# Tuning an antibody Fv against D,D-heptose 1,7-bisphosphate phosphatase

An arginine on a helix of the target sits at the heart of this site, with a light-chain methionine and tyrosine lying against it. The target is D,D-heptose 1,7-bisphosphate phosphatase from Paraburkholderia acidisoli, and the binder is an antibody Fv. Every structure and outcome here comes from computation, and no affinity has been measured.

Target sequence: MRSARAQWPAVFLDINGALIHDSWHRDNHADPARMRLAPGAAEALERLAQAPLRLVIVSHQRDVSLDKMETQLQRLFARCGARLHAAYWCPHDSHDLHDPRGALATYAGACTCRKPQPGMLLRAQREHDIDLSQSWLIGEHANDIEAGNRAGCRSILTDGGNEAAWHSEPARLPYAIVTNLHDAAQMIVERHAYEHAEPAPEVTGTHFA

Starting Fv: VH: QVQLLESGAVLARPGTSVKISCKASGFTSTNYVDHWVKQRPGQGLEWIGGNYPTFGLTMYDPKFQGRVTITADTSTSTVFMELSSLRSEDTAVYYCARGPYAALEYWGQGTLVTVSS VL: DIQMTQSPSSLSASVGDRVTITCKASQDIDFMLSWYQQKPEKAPKSLIYYTEFLQDGVPSRFSGSGSGTDYTLTISSLQPEDFATYYCLQSHSRPWTFGGGTKVEIK

Modelled complex:
């Protein structure tokens, strides 16, 4: 007889300019050892670490040593008192839709893991007992938002207002738009604390004035 | 655990309206869609529409637009479907379903609506 | 509207058999396909969403695959409790449309 599984809320993050400074791609060479946190990201991670939320990376990456990336990310997170719980990588390249070199079989939609497909979030749910319905995604693009929405997360858009197509498809609508990663972290932790606060001692539902 | 509980069976006359309910309990999600699905006796499934409460949006199959109204009361965790100008072909079981966007993850038990003169 | 052609409309198989059910969409639906199981006089039950992802509590003998217009539900070793009608649903373009169903009977 299987016991009920513990379910954990998560915050899904991308390796993007809001989290990681772009200098690790110097001279068209990605070097994980050169990764460092973007301005404001340390404060965001410190804030997220104050709540019982699992931090999970979901990102498109290929042609880079993923083991070295995870090691460096764990180190960077640890300096903030945070823990990177898991990382999911999609190696599939969608640029073939914009590059007609005859690789149509590898164009967008060829896999279920590259955003806006929710596959990386769905795998995290299965492999790490994540409660997606209590989880969050922070992203910079409509494809990030859609992946989170398709998975049942609340999706927060950073650097808001630049996506002209926001109003045309419900799956691409963000739960909130904020300026930066720290503001997203602040909102998430405050909302999580509010939703999981112990209720005040209950006055029965028949109390009338 | 989680449950979608629909209102009881309805016997109605042609030309009238029916409003059926679907009460959700045990759900913790805040980003979901509540769908309605029709199944005529011995027939397959047909999507009617969905309500996305986070954004206050309702979507309908054009075949039902104008006769169906889907509404929600988030304070009672209840979604409603009202079908007007009833016809004999509206005799069917009506299911509510909930899930993230278009994944109909959980289903109600179904409400039989019988339209007869 | 996207037409979903589901085949076969019915089949009979023995316990332990591998069963394959297909859905063909009238246009590319970009993995936006789910599978449902319905037993007589019961509500549908969700099996698979986004082509290949199993819902919680669904046995691993169920699997989904496909891309573009062609999608498949596979039951690797049919069990007596798998007697049911199976439906696919595309959710790429509204109105979302179901396949016609496949009734699976156990010999």
């Amino acid at each position: 007889m299987r016991s009920a599984r513990a379910q954990w809320p998560a915050v899904f993050l991308d390796i993007n300019g809001a989290l990681i400074h772009d200098s690790w791609h110097r001279d068209n060479h990605a070097d994980p050892a050169r990764m460092r946190l973007a301005p404001g990201a340390a404060e965001a991670l410190e804030r997220l670490a104050q709540a019982p939320l699992r931090l999970v990376i979901v990102s498109h990456q290929r042609d880079v040593s993923l083991d070295k990336m995870e090691t460096q990310l764990q180190r960077l997170f640890a300096r903030c008192g945070a823990r990177l719980h898991a990382a999911y990588w999609c190696p599939h390249d969608s640029h073939d839709l914009h590059d007609p070199r005859g690789a149509l079989a590898t164009y967008a939609g060829a896999c279920t893991c590259r955003k806006p497909q929710p596959g990386m979030l769905l795998r995290a749910q299965r492999e790490h007992d994540i409660d997606l319905s209590q989880s969050w995604l922070i992203g910079e693009h409509a494809n990030d938002i859609e992946a989170g929405n398709r998975a049942g997360c609340r999706s927060i858009l950073t650097d808001g207002g630049n996506e002209a197509a926001w109003h045309s498809e419900p799956a691409r609508l963000p739960y909130a738009i904020v300026t930066n990663l720290h503001d997203a972290a602040q909102m998430i932790v405050e909302r999580h604390a509010y939703e999981h606060a112990e209720p005040a001692p209950e006055v029965t539902g028949t109390h009338f004035a | 655990q989680v449950q979608l509980l629909e209102s009881g069976a309805v016997l109605a006359r042609p030309g009238t309206s029916v409003k059926i309910s679907c009460k959700a309990s045990g759900f913790t999600s805040t980003n979901y869609v509540d769908h309605w699905v029709k199944q005529r006796p011995g027939q397959g499934l047909e999507w009617i529409g969905g309500n996305y409460p986070t954004f206050g949006l309702t979507m309908y199959d054009p075949k039902f637009q104008g006769r169906v109204t889907i509404t929600a009361d988030t304070s009672t965790s209840t979604v409603f479907m009202e079908l007007s100008s009833l016809r004999s072909e509206d005799t069917a079981v009506y299911y509510c379903a909930r899930g993230p966007y278009a994944a109909l993850e959980y289903w109600g038990q179904g409400t039989l609506v019988t339209v007869s003169s | 509207d996207i037409q979903m052609t589901q085949s076969p409309s019915s089949l009979s198989a023995s316990v332990g058999d591998r069963v394959t059910i297909t859905c063909k969409a009238s246009q590319d639906i970009d993995f936006m396909l789910s599978w449902y199981q319905q037993k007589p006089e019961k509500a549908p039950k969700s099996l698979i969403y986004y082509t290949e992802f199993l819902q919680d509590g669904v046995p691993s003998r169920f699997s989904g695959s496909g891309s573009g217009t062609d999608y498949t539900l596979t039951i690797s070793s049919l069990q007596p409790e798998d007697f049911a009608t199976y439906y696919c649903l595309q959710s790429h373009s509204r109105p979302w449309t179901f396949g016609g169903g496949t009734k699976v009977e156990i010999k």

Numbering is sequential along each chain and follows no antibody scheme. The arginine is target R150. The light chain also covers target residues between A110 and L122, while the heavy chain meets target S133, Q134, the stretch from N149 to R154 and the loop around P170. Each candidate is built on the best design so far, called the reference, and compared with it.

## Candidate 1: light-chain Y49P/F53L

Light-chain Y49, in the framework, rests on target L122, and F53 in CDR-L2 covers target T112, G119 and L122. Y49P/F53L is predicted to destabilize the complex severely, so the reference stays.

No reliable pose emerges. Removing both rings probably uncovers the target leucine, and proline may distort the approach to CDR-L2, but the effects cannot be separated.

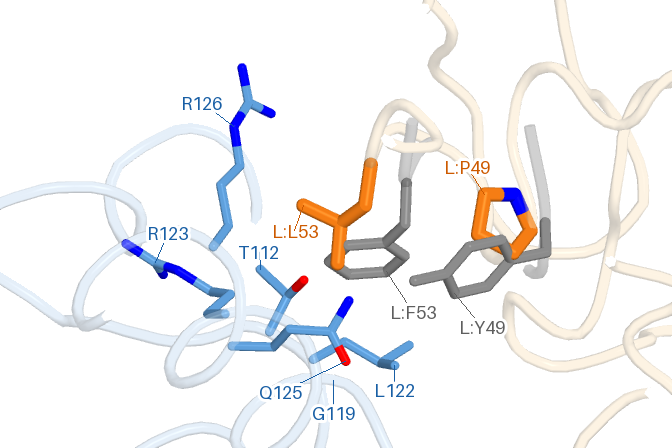
Light-chain Y49P/F53L near target T112, G119 and L122, with old side chains gray, new ones orange and target residues blue. Here and below, any dashes link polar atoms that lie close in one sampled model; the text follows the consensus of the predictions, so the two can differ.

## Candidate 2: heavy-chain Y52F/Y101F

Heavy-chain Y52 in CDR-H2 lies against target P170. Y101 in CDR-H3 hydrogen-bonds to target E169 and touches A171. Modelling Y52F/Y101F suggests much poorer binding, and the pair is dropped.

The model cannot place this Fv with confidence. Only hydroxyls are removed, so losing the bond to target E169 is a plausible cause, though Y52F may contribute.

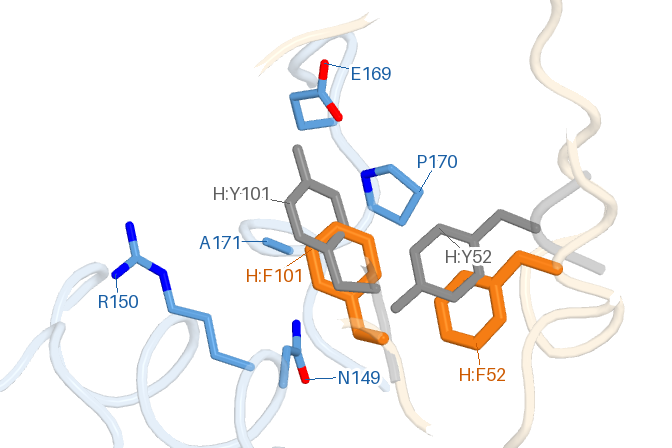
Heavy-chain Y52F/Y101F beside target E169, P170 and A171.

## Candidate 3: heavy-chain N31S and light-chain D30M

Heavy-chain N31 in CDR-H1 hydrogen-bonds to target N149 and the C153 backbone, while light-chain D30 in CDR-L1 bonds to target Q117. The N31S/D30M form is expected to grip far less tightly and is set aside.

The serine only grazes target G152 and C153, and the methionine hardly reaches Q117. Target R150 trades a hydrogen bond with light-chain Y50 for one with light-chain S91. Loosening both loops at once probably explains the loss.

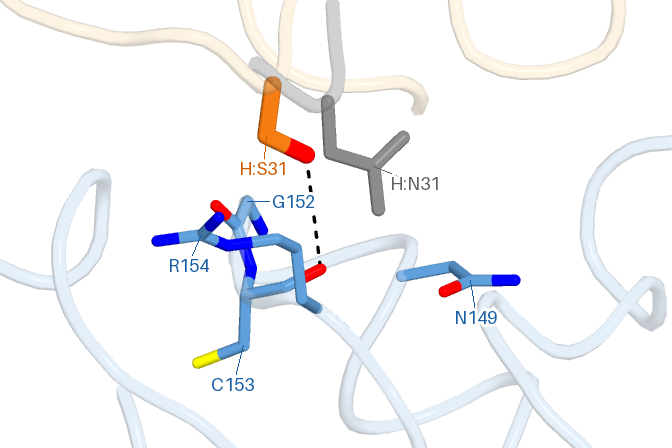
Heavy-chain N31S beside target N149, G152, C153 and R154.

## Candidate 4: heavy-chain T30H/L57F/P100L and light-chain F53Y

Heavy-chain T30 hydrogen-bonds to target R154, heavy-chain L57 meets target P170, and heavy-chain P100 sits on target A151 and G152. Light-chain F53 covers the patch around target G119. Against the reference, the computed outcome is strongly negative for binding, and nothing is kept.

There is no trustworthy pose to inspect. Every replacement is larger, so crowding is possible, but no single change can be blamed from this result.

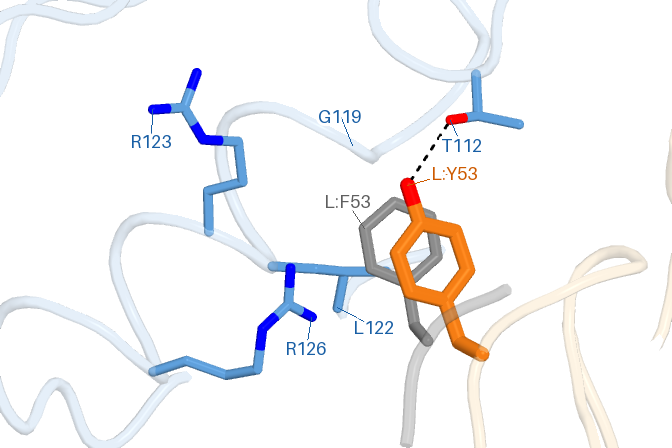
Light-chain F53Y with target T112, G119, L122, R123 and R126.

## Candidate 5: light-chain H92Y

Light-chain H92 in CDR-L3 has no lasting contact with the target. H92Y is predicted to stabilize the complex, and this candidate becomes the reference.

The tyrosine makes no steady contact either. Elsewhere, light-chain Y50 gains packing against target L122, and light-chain D30 loses its backbone hydrogen bond to target Q117. The effect may be indirect, as these contacts do not clearly explain it.

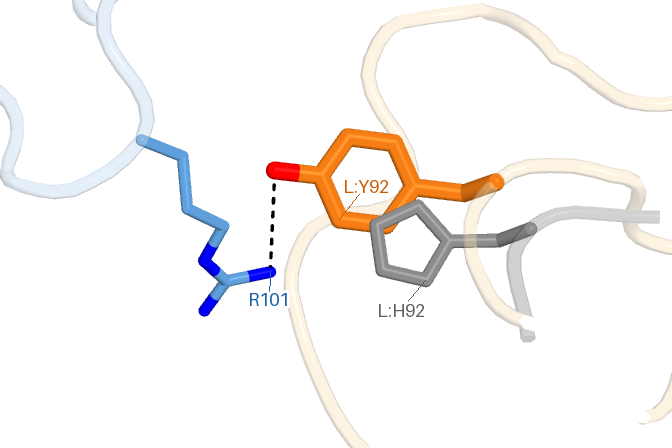
Light-chain H92Y with target R101.

## Candidate 6: heavy-chain T28Q

Heavy-chain T28 in CDR-H1 hydrogen-bonds through its backbone to target Q134. Scoring T28Q suggests far poorer predicted binding, so threonine stays.

The complex has no dependable pose. Glutamine could offer the same backbone bond, so the contact alone is no explanation. Perhaps the short, branched threonine helps shape the loop.

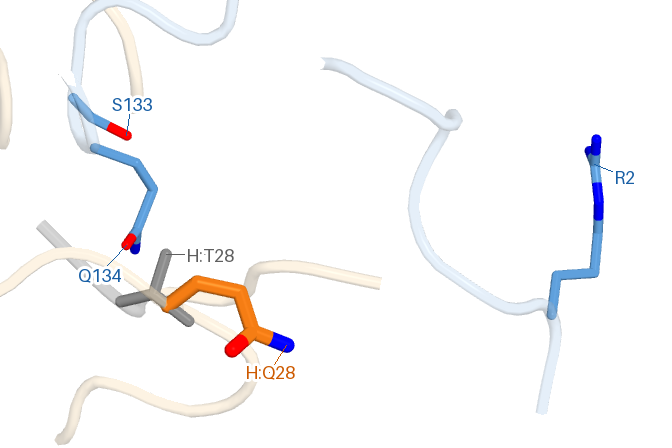
Heavy-chain T28Q near target R2, S133 and Q134.

## Candidate 7: heavy-chain P100G and light-chain F53Y

In this reference, heavy-chain P100 in CDR-H3 just brushes target A151 and G152, and light-chain F53 lies on target G119 and L122. The P100G/F53Y form is modelled as gripping much less tightly and is discarded.

Its placement is again uncertain. Glycine could make CDR-H3 too flexible, but F53Y is shared with candidate 4 and is also a suspect.

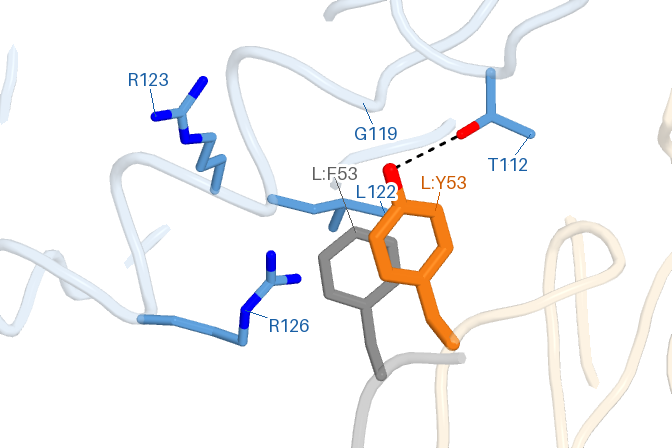
Light-chain F53Y beside target G119, L122 and their neighbors.

## Candidate 8: light-chain F53Y

Light-chain F53, resting on target G119 and L122, now changes alone. F53Y is predicted to destabilize the complex greatly, and phenylalanine remains.

No convincing pose results. The added hydroxyl is enough to do the damage, perhaps because it lands where it has no room or bonding partner. This could account for candidates 4 and 7, leaving their other changes unjudged.

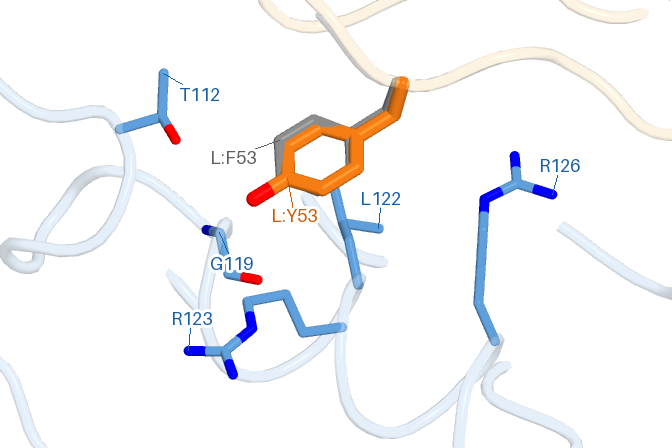
Light-chain F53Y laid onto the earlier design's pose, near target T112, G119 and L122.

## Candidate 9: heavy-chain A103N and light-chain D56E

Heavy-chain A103 in CDR-H3 makes no steady target contact, and light-chain D56 in CDR-L2 skims target R2 and S3. The computed outcome of A103N/D56E is positive for binding, and both changes enter the reference.

The asparagine still has no regular partner, while the glutamate brushes target R5. A longer acid may suit the target's arginine-bearing N-terminus, but such faint contact explains little.

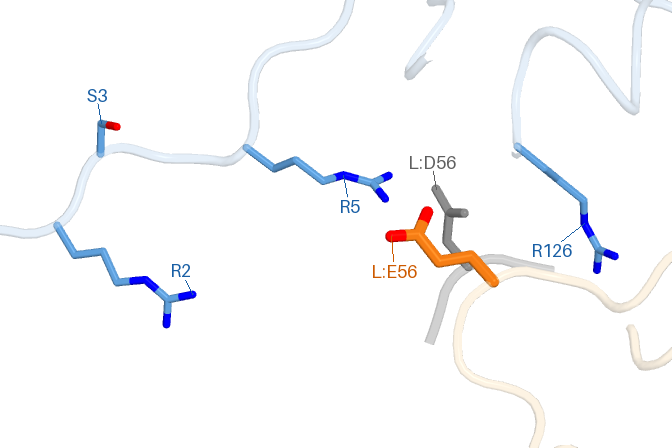
Light-chain D56E with target R2, S3, R5 and R126.

## Candidate 10: heavy-chain S29G/T54V/L57I/A102G

Heavy-chain S29 grazes target S133 and Q134. In CDR-H2, T54 hardly reaches target Y175 and L57 rests on target P170, while A102 in CDR-H3 has no steady contact. Together the changes are predicted to stabilize the complex, and all are carried forward.

Heavy-chain V54 now packs against target Y175, and I57 keeps target P170. Heavy-chain G29 retains its faint contacts, and G102 brushes target R150. Heavy-chain T30 loses its bond to target R154, and Y101 its packing on target P170. Swapping threonine's hydroxyl for a methyl plausibly suits the target's tyrosine ring, although T54V is not tested alone.

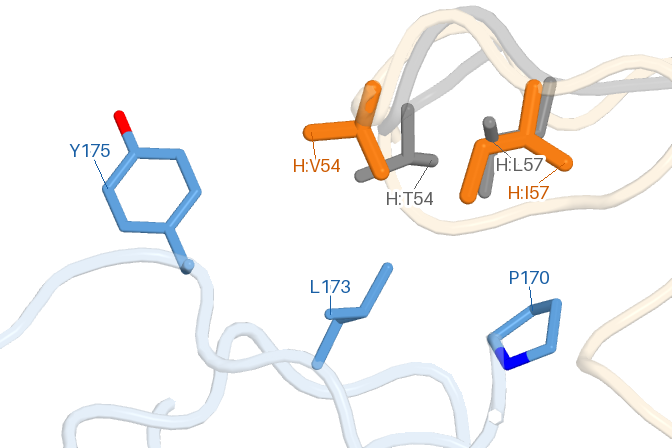
Heavy-chain T54V/L57I beside target P170, L173 and Y175.

## Candidate 11: heavy-chain M59V

Heavy-chain M59 in CDR-H2 also lies against target P170. Modelling M59V suggests poorer binding, so methionine is retained.

Valine makes no steady contact with the target. It is hydrophobic too, but probably too short to reach the proline.

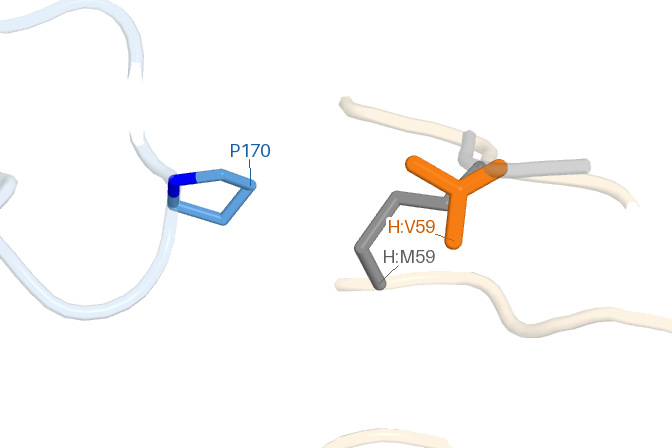
Heavy-chain M59V with target P170.

## Candidate 12: light-chain R94G

Light-chain R94 in CDR-L3 forms a salt bridge with target E169 and leans on P170. The R94G form is expected to grip less tightly and is not kept.

Glycine scarcely touches target E169. Heavy-chain N31 also leaves target N149, G152 and C153, joining heavy-chain T30 in bonding to the backbone of target S133. Losing the arginine's charge and reach likely lets the interface slip.

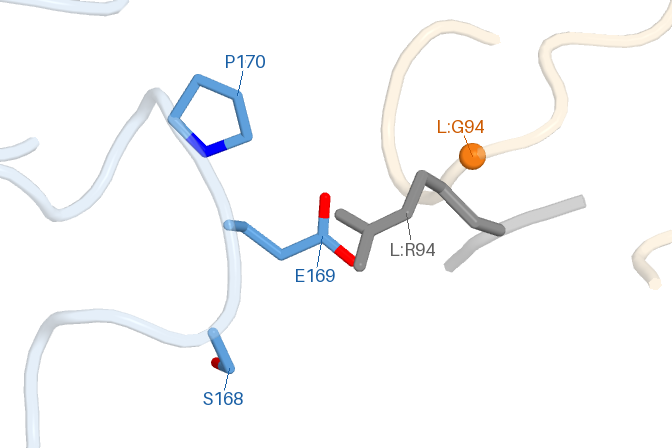
Light-chain R94G near target S168, E169 and P170.

## Candidate 13: light-chain Y49F/Y92M

Light-chain Y49 now both covers target L122 and hydrogen-bonds to target R126, while light-chain Y92 grazes target R150. The computed outcome of Y49F/Y92M is roughly flat for binding, and the reference stands.

Phenylalanine keeps the leucine contact without the hydrogen bond, and methionine has no steady partner. Unless the changes offset each other, packing seems to matter more than the hydroxyl at light-chain position 49.

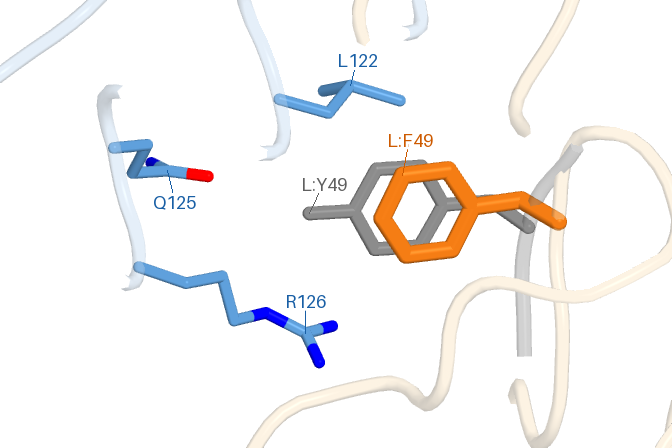
Light-chain Y49F beside target L122, Q125 and R126.

## Candidate 14: heavy-chain N31M and light-chain Y92H

Heavy-chain N31 bonds to target N149 and the C153 backbone while lying on G152 and C153. Light-chain Y92 skims target R150. N31M/Y92H is predicted to leave the complex about as stable as before and is not adopted.

Methionine spreads over target G152, C153 and R154, so packing may make up for the missing hydrogen bonds. Heavy-chain T28 loses its bond to target Q134. The restored histidine still skims target R150, and any cost of reversing candidate 5 could be masked by N31M.

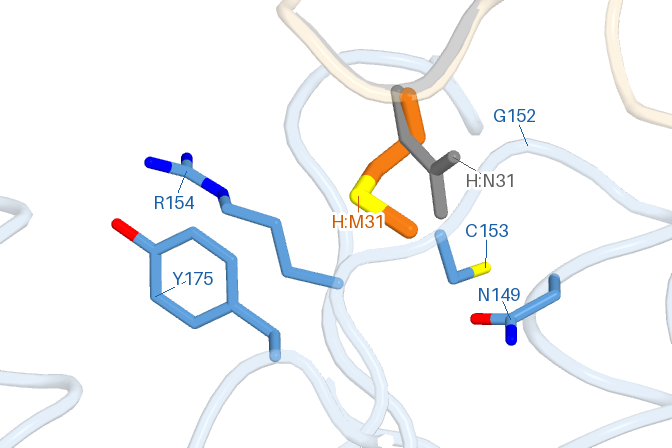
Heavy-chain N31M with target N149, G152, C153 and R154.

## Candidate 15: heavy-chain T28N/G102A and light-chain D28T/Y50N

Light-chain Y50 in CDR-L2 lies against target P118, L122 and R150 and hydrogen-bonds to that arginine. Light-chain D28 has no steady contact. Heavy-chain T28 bonds to target Q134, and heavy-chain G102 brushes target R150. Modelling this set suggests much poorer binding, and it is rejected.

The pose shifts. Light-chain N50 bonds to target Q117 and R150 but packs only against P118. Heavy-chain N28 hardly meets target Q134, and neither heavy-chain A102 nor light-chain T28 holds a contact. Heavy-chain N31 trades its bond with target N149 for one to the G152 backbone, and heavy-chain Y32 gains one with target S133. The lost ring is a likely cause, though heavy-chain position 28 is already known to be sensitive.

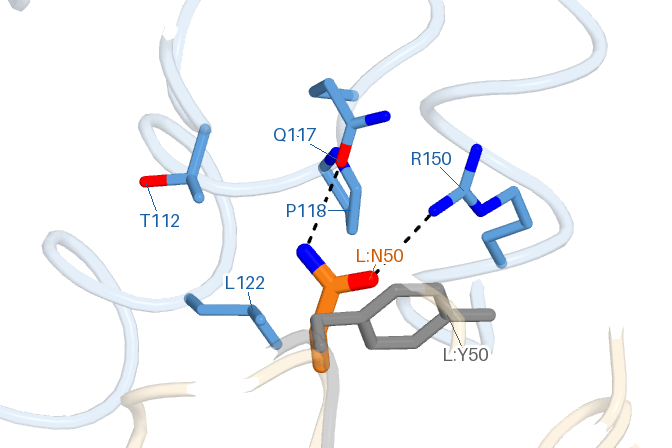
Light-chain Y50N among target Q117, P118, L122 and R150.

## Candidate 16: heavy-chain I57T and light-chain D30N/Y49H/F53W

Heavy-chain I57 rests on target P170. Light-chain D30 forms a salt bridge with target R114 and bonds to Q117. Light-chain Y49 meets target L122 and R126, and light-chain F53 covers target T112, G119 and L122. This form is predicted to grip about as tightly, leaving the reference in place.

The threonine only grazes target P170 and L173. The asparagine keeps target Q117 without the salt bridge, and the histidine keeps only L122. Tryptophan hydrogen-bonds to target T112 and spans G119, L122, R123 and R126, possibly offsetting those losses. Size alone is therefore unlikely to explain the F53Y result.

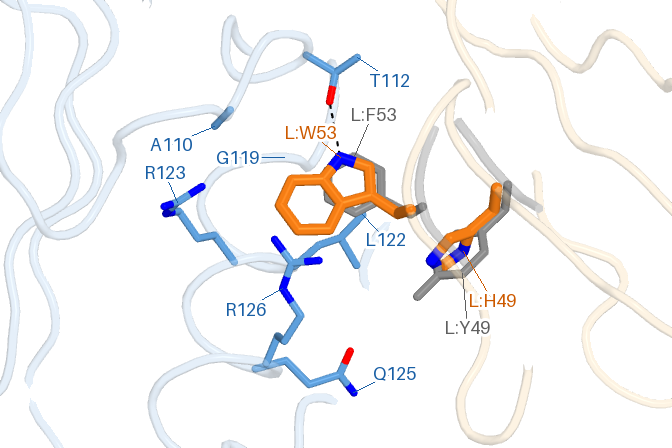
Light-chain Y49H/F53W near target T112, G119, L122, R123 and R126.

## The resulting design and what the predictions favor

Candidate 10 is the best overall, with far better predicted binding than the start and a confidently modelled interface. It carries heavy-chain S29G/T54V/L57I/A102G/A103N and light-chain D56E/H92Y.

Final Fv: VH: QVQLLESGAVLARPGTSVKISCKASGFTGTNYVDHWVKQRPGQGLEWIGGNYPVFGITMYDPKFQGRVTITADTSTSTVFMELSSLRSEDTAVYYCARGPYGNLEYWGQGTLVTVSS VL: DIQMTQSPSSLSASVGDRVTITCKASQDIDFMLSWYQQKPEKAPKSLIYYTEFLQEGVPSRFSGSGSGTDYTLTISSLQPEDFATYYCLQSYSRPWTFGGGTKVEIK

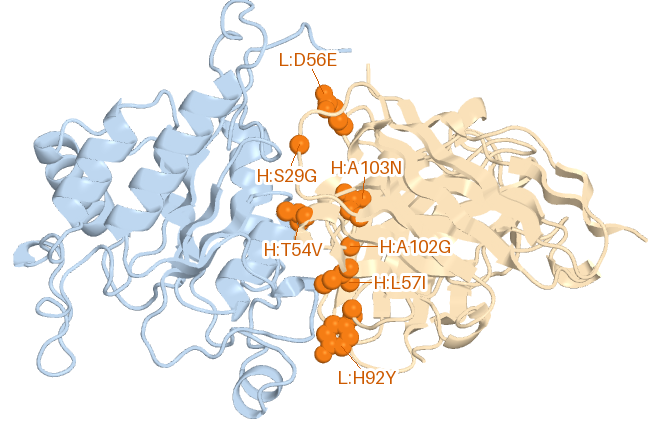
The whole final complex, with the target pale blue, the binder pale orange and side chains that differ from the start as orange spheres.

The predictions favor aromatic rings at light-chain positions 49, 50 and 53 around target L122, with the tyrosine at 50 also engaging target R150. Position 49 accepts phenylalanine or histidine and position 53 accepts tryptophan, at least alongside other changes. Light-chain position 30 appears to suit a polar partner for target Q117.

At target E169, they favor light-chain R94 for its salt bridge and probably heavy-chain Y101 for its hydroxyl. Across target P170 to Y175, they favor the largely nonpolar surface of heavy-chain Y52, V54, F55, I57 and the long M59. Heavy-chain position 31 seems to need close contact with target G152 and C153, which either asparagine or methionine can supply.

The clearest changes to avoid, each tested alone, are light-chain F53Y and heavy-chain T28Q, followed by light-chain R94G and heavy-chain M59V. Removing the light-chain rings around target L122 also looks costly in the predictions, though that evidence comes only from combined changes.